The binder covers one face of a helix near the start of its target, a DUF4440 domain-containing protein from Actinoplanes, along with a neighbouring patch of strand and loop. The surface mixes small alanines, charged side chains and a few larger hydrophobic ones.

Target sequence: MQHEVAAAFEAYEKALISNDVEAILGFFAAGAVRYGLADQQVGLEEQRRWRLAQPPLPPGRFLRDTIISPYGDQVVVVNTRFGYPGRDVLGRQSQTWVRLPEGWRIVAAHVSEPLP

Starting nanobody: QVKLEESGGGLVQAGGSLRLSCAASERTSDFFGSAWFRQAPGAEREFVAVIFELSGVTYYADSVKGRFTISRDNAKVTVYLQMNNLKREDTAVYFCAVAVEPPPGELPSDYDYWGQGTQVTVSS

Residues are numbered sequentially along each chain, not by an antibody scheme. Nothing here has been tested at the bench: the structures and all effects on binding are predictions.

At the start, the binder's CDR1 lies by target E10, A11 and K14. CDR2 runs along the helix from Q2 to I17 and reaches T66 and I68, while CDR3 meets H3. Each round alters the working design, the best so far, and is judged against it.

## Round 1: S55D

Binder S55, in CDR2, rests against target F9 and T66. Its backbone hydrogen-bonds to E10 and T66, and its hydroxyl to E10. The predicted verdict on S55D is greatly reduced binding. No reliable pose emerges, probably because aspartate replaces a hydrogen-bond donor with a negative charge beside the acidic E10.

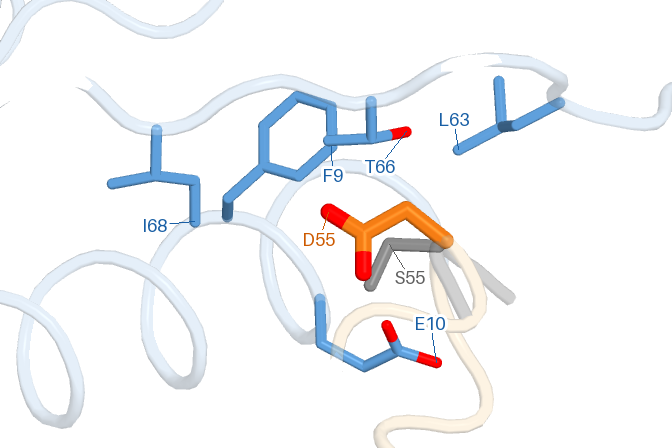
S55D overlaid on the earlier pose near target F9, E10 and T66, with the old side chain gray, the new one orange and target residues blue. Dashes in these pictures mark polar contacts in a single prediction; only those that persist from model to model count as bonds in the text.

## Round 2: V50A, S55D and P104T

S55D is joined by V50A in CDR2, where valine grazes target H3, and P104T in CDR3, where the proline backbone hydrogen-bonds to H3. Carrying all three, the binder is expected to attach far less firmly. Its placement is uncertain. S55D alone does as much, so we learn little about the other two.

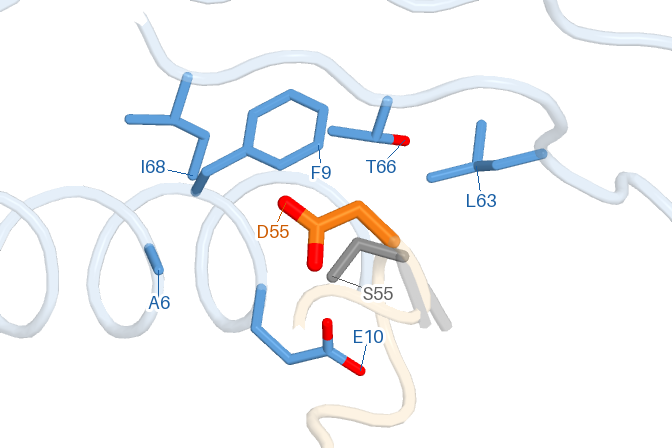
S55D superimposed on the earlier pose, among target A6, F9, E10 and T66.

## Round 3: F52D and S55A

Binder F52, in CDR2, lies over target H3, A6, A7 and E10. It becomes aspartate, while S55 loses the hydroxyl that bonds to E10. With both changes in place, the modelled binder plausibly binds much worse. It finds no convincing position. Losing the ring, adding an acid near E10 and removing the hydroxyl could each contribute.

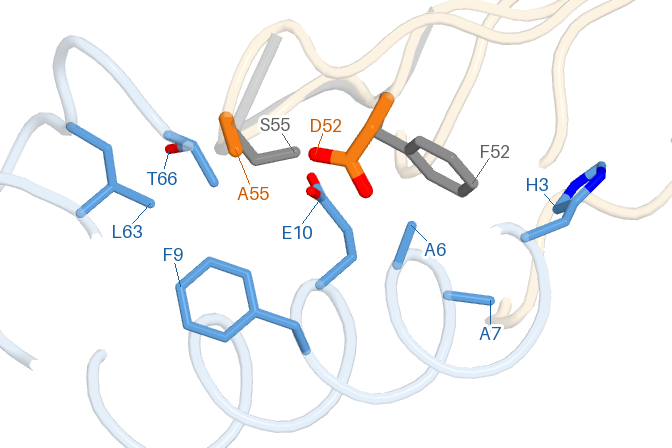
F52D and S55A laid onto the earlier pose, with target A6, A7, F9 and E10.

## Round 4: S55N

The serine beside target F9, E10 and T66 now becomes asparagine, neutral but larger. There is reason to expect that S55N makes binding weaker. Yet N55 retains the serine's contacts and adds a hydrogen bond to the backbone of target A6; binder V57 also reaches A6, and Y59 bonds to the H3 backbone. These contacts do not explain the decline, though the site may be cramped.

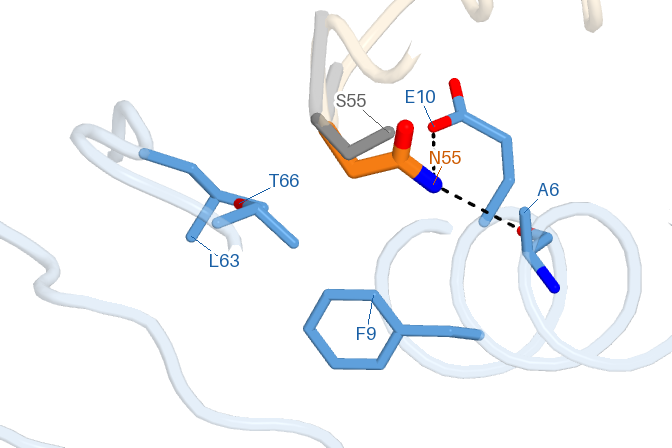
S55N beside target A6, F9, E10 and T66.

## Round 5: E106L

Binder E106, in CDR3, leans on target H3 and hydrogen-bonds to it. The computed verdict on E106L is improved binding, and this becomes the working design. Leucine stays against H3 without the bond. Binder F52 loses H3, and Y59 loses both A6 and its bond to the Q2 backbone. Despite these losses, a nonpolar side chain may suit the histidine ring better than a carboxylate that must shed water.

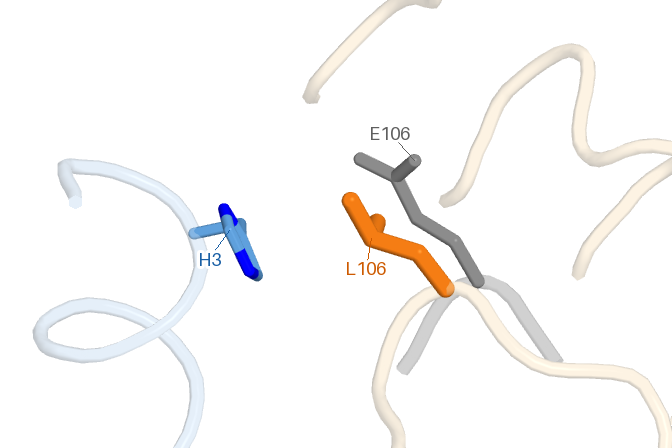
E106L next to target H3.

## Round 6: S55L, V57H and Y59L

These changes all fall in CDR2, where S55 bonds to target E10, V57 sits on T66 and I68, and Y59 touches H3. Carrying them, the binder is predicted to hold on far less firmly. No dependable pose results. Leucine at 55 adds bulk and removes the hydroxyl, which may suffice, but the three effects cannot be separated.

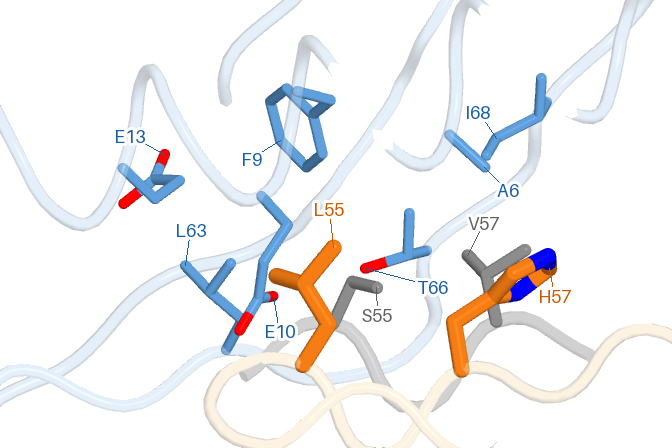
S55L and V57H with target F9, E10, T66 and I68.

## Round 7: F52N

Binder F52 now covers target A6, A7 and E10. With F52N in place, predicted binding is much worse. The complex has no well-defined arrangement. This change stands alone, so it points to the ring itself: small alanines leave a shallow, nonpolar patch that a broad aromatic face probably covers better than a short amide.

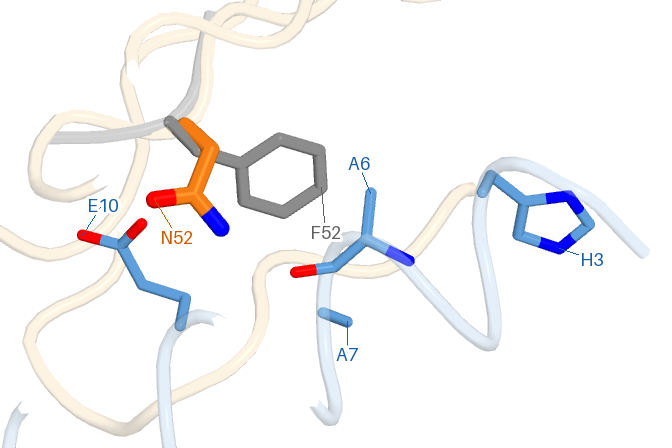
F52N overlaid on the earlier pose, facing target A6, A7 and E10.

## Round 8: S29N

Binder S29, in CDR1, hydrogen-bonds to target K14 through its backbone. We can expect S29N to make binding neither appreciably stronger nor weaker, and the working design stays as it is. N29 makes the same bond, presumably because a backbone contact depends little on the side chain.

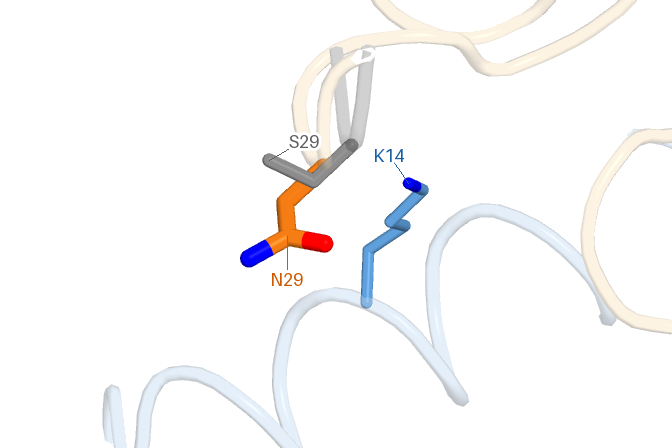
S29N near target K14.

## Round 9: S29G and L106P

S29, bonded by its backbone to target K14, becomes glycine, and L106, resting on H3, becomes proline. The predicted verdict on the pair is reduced binding. G29 keeps the bond and binder Y59 regains Q2 and A6, but P106 only brushes H3. Poorer cover of the histidine is a likely cause, although glycine may also loosen CDR1.

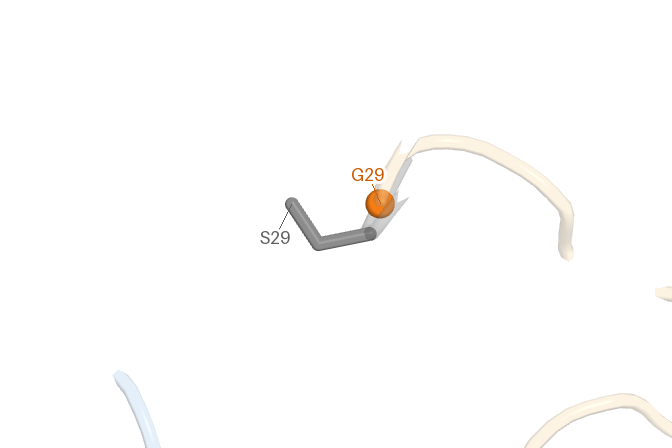
S29G, with no target residue close enough to be drawn.

## Round 10: F32Q, F52K and S55K

Binder F32, in CDR1, contacts target E10, A11 and K14; F52 covers A6, A7 and E10; S55 bonds to E10. Carrying F32Q, F52K and S55K, the binder should attach far less firmly, by prediction. It cannot be placed with confidence. Lysines might seem natural partners for E10, but any attraction apparently fails to repay the loss of the rings and the small serine.

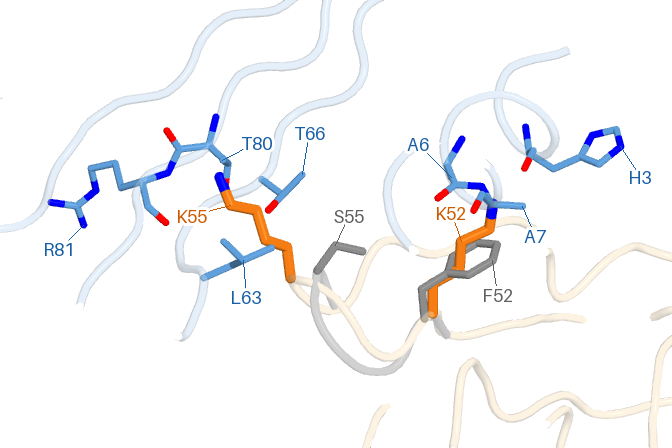
F52K and S55K superimposed on the earlier pose, near target A6, A7, L63 and T66.

## Round 11: F32Y and P103K

F32, against target E10, A11 and K14, gains a hydroxyl. P103, a CDR3 residue just brushing A7, becomes lysine. With these in place, the modelled binder plausibly binds better, and both enter the working design. Y32 and K103 touch what their predecessors did. Nearby, binder P102 gains A7 and P104 settles against H3 and E4, while L54 loses I17. CDR3 may be seated better, though neither change can be credited alone.

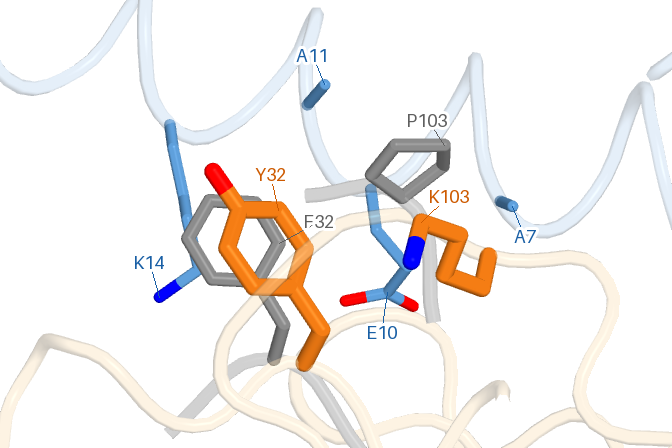
F32Y and P103K with target A7, E10, A11 and K14.

## Round 12: S55N

S55N is tried on the updated design, where serine still meets target F9, E10 and T66. There is reason to expect that it makes binding much weaker. Unlike in round 4, no trustworthy pose is found. The direction agrees with a site too tight for asparagine, and the severity may depend on the rest of the binder.

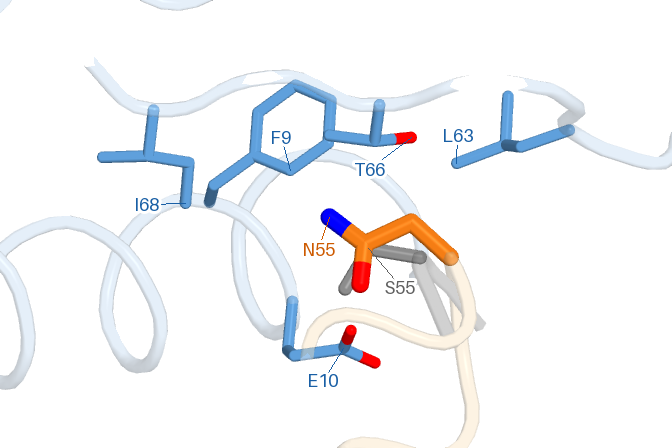
S55N laid onto the earlier pose, beside target F9, E10 and T66.

## Round 13: L54F and P102I

Binder L54, in CDR2, lies along target E10, E13 and K14, its backbone bonded to E10. P102 touches A7 and A11. The computed verdict on L54F with P102I is sharply reduced binding. F54 keeps the bond and E13, but trades packing on E10 and K14 for I17, R61, F62 and L63, while I102 adds E10. Binder S55 loses its bond to T66, and P104 leaves H3. The new bulk may push the loops out of position.

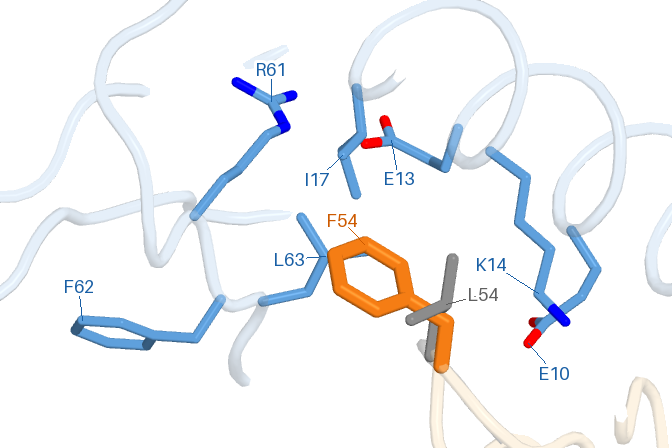
L54F among target E13, I17, R61, F62 and L63.

## Round 14: Y32T, L54D and P104K

Binder Y32 covers target E10, A11 and K14, L54 lies along E10, E13 and K14, and P104 meets H3 and E4. Carrying Y32T, L54D and P104K, the binder is expected to grip far less firmly. Its pose is unresolved. Aspartate between the acidic E10 and E13 is one suspect, and lost packing at 32 or 104 is another.

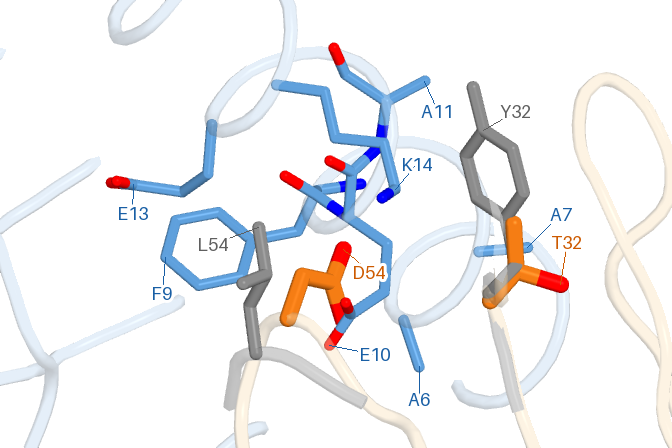
L54D and Y32T overlaid on the earlier pose, by target E10, A11, E13 and K14.

## Round 15: F52Y, L54N and Y59S

In CDR2, F52 covers target A6, A7 and E10, L54 contacts E10, E13 and K14, and Y59 lies over Q2, H3 and A6. With F52Y, L54N and Y59S in place, the prediction is much poorer binding. No credible pose appears. Tyrosine preserves the ring at 52, so the nonpolar surface lost at 54 and 59 is the likelier cause.

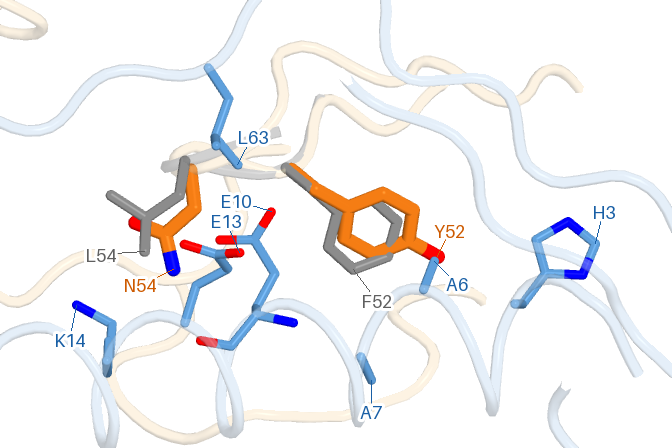
F52Y and L54N superimposed on the earlier pose, with target A6, A7, E10 and E13.

## Round 16: S55R and P104V

S55, tucked by target F9, E10 and T66, becomes arginine, and P104, on H3 and E4, becomes valine. We have reason to expect far weaker binding from this pair. The binder has no settled position. Arginine is probably too large for the serine's site, though valine could also reshape CDR3.

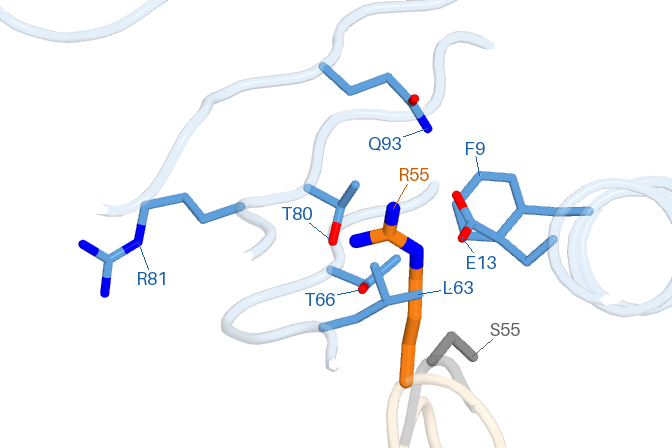
S55R laid onto the earlier pose, near target F9, E13, L63 and T66.

## Round 17: G33P, F52Y and E53K

Binder G33, in CDR1, has no consistent target contact. F52 covers target A6, A7 and E10, and its neighbour E53 grazes E10. The predicted verdict on G33P, F52Y and E53K is improved binding, and all three join the working design.

P33 stays off the target, Y52 covers A6 and E10, and the K53 backbone bonds to E10. Binder E101 forms a salt bridge with K14, P102 gains E10, and L54 regains I17. Meanwhile S29 and F31 lose their bonds to K14, and Y32 leaves E10. Removing an acid near E10 may help, as may stiffening CDR1 with proline, but no change is isolated.

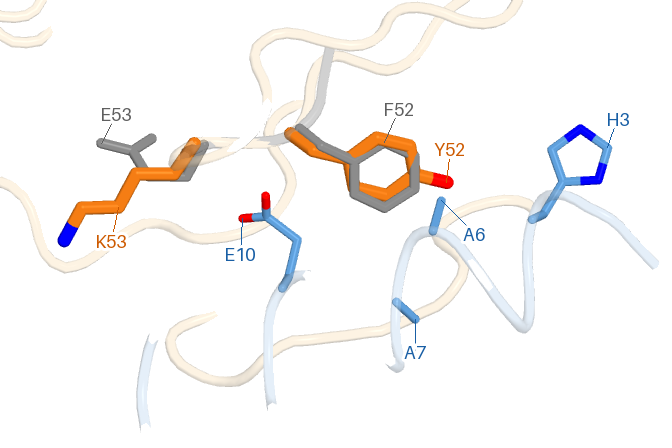
F52Y and E53K with target H3, A6, A7 and E10.

## Round 18: V57M

Binder V57 rests on target T66 and I68. Carrying V57M, the binder is predicted to attach less firmly. Methionine touches the same residues, so the contacts offer no explanation. A compact, branched side chain may simply fit at less cost than a long, flexible one.

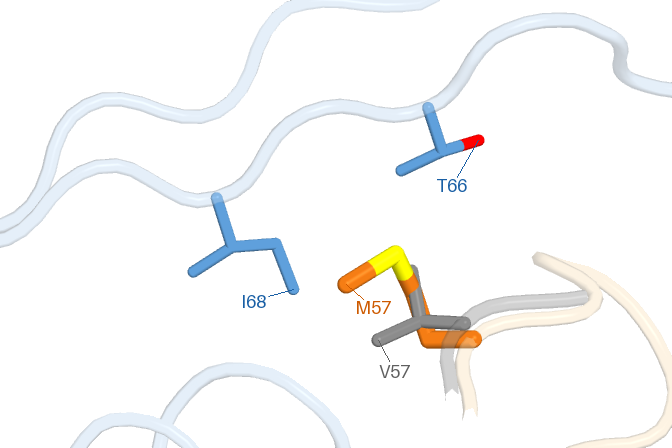
V57M against target T66 and I68.

## Round 19: Y52R, E101Y and P104V

Binder Y52 covers target A6 and E10, E101 pairs with K14, and P104 lies on H3 and A7. With Y52R, E101Y and P104V in place, the modelled binder plausibly binds far worse. Its position is unreliable. The ring at 52, the salt bridge and the proline disappear together, and any of them could matter.

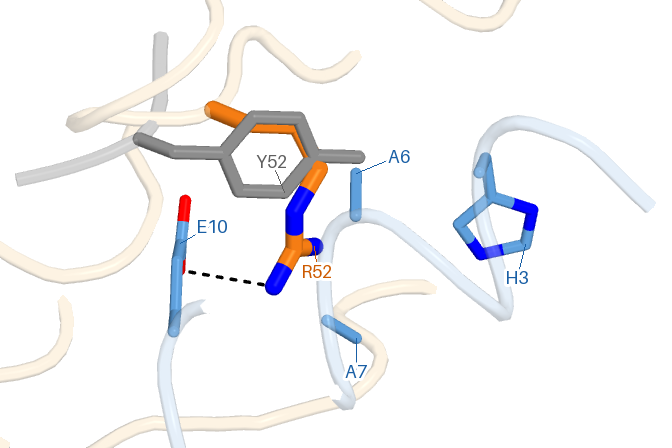
Y52R beside target H3, A6, A7 and E10.

## What this target asks of a binder

The best design overall comes from round 17. It carries F32Y, G33P, F52Y, E53K, P103K and E106L, has a confidently modelled interface, and is predicted to bind far better than the starting nanobody.

Final sequence: QVKLEESGGGLVQAGGSLRLSCAASERTSDFYPSAWFRQAPGAEREFVAVIYKLSGVTYYADSVKGRFTISRDNAKVTVYLQMNNLKREDTAVYFCAVAVEPKPGLLPSDYDYWGQGTQVTVSS

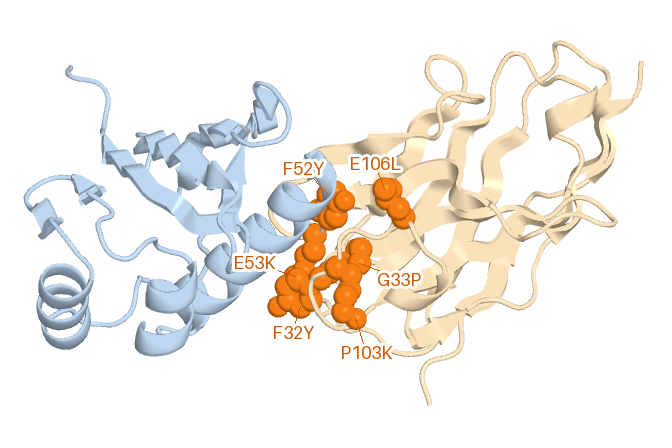
The final complex, with the target pale blue, the binder pale orange and side chains that differ from the start as orange spheres.

The predictions favor an interface built on CDR2 around target E10. Binder position 55 does best as serine, small and able to donate a hydrogen bond; every variant replacing it fares worse. Position 52 wants an aromatic ring, phenylalanine or tyrosine, over A6 and E10. Valine is preferred to methionine at 57, against T66 and I68. Leucine at 54 and tyrosine at 59 also appear worth keeping, although they are only ever changed in combination.

Around this core, the predictions favor leucine over glutamate at 106 against target H3, a ring at 32 beside K14, and prolines at 102 and 104 along the helix. Binder E101 supplies a charge partner for K14. P33, K53 and K103 belong to improved combinations, with their individual worth unknown, and position 29 tolerates asparagine.

The changes to avoid, as modelled, are added bulk at 55, acidic side chains close to target E10, and loss of the ring at 52. Extra contacts alone are a poor guide on this surface, where keeping the close fit of CDR2 appears to matter more.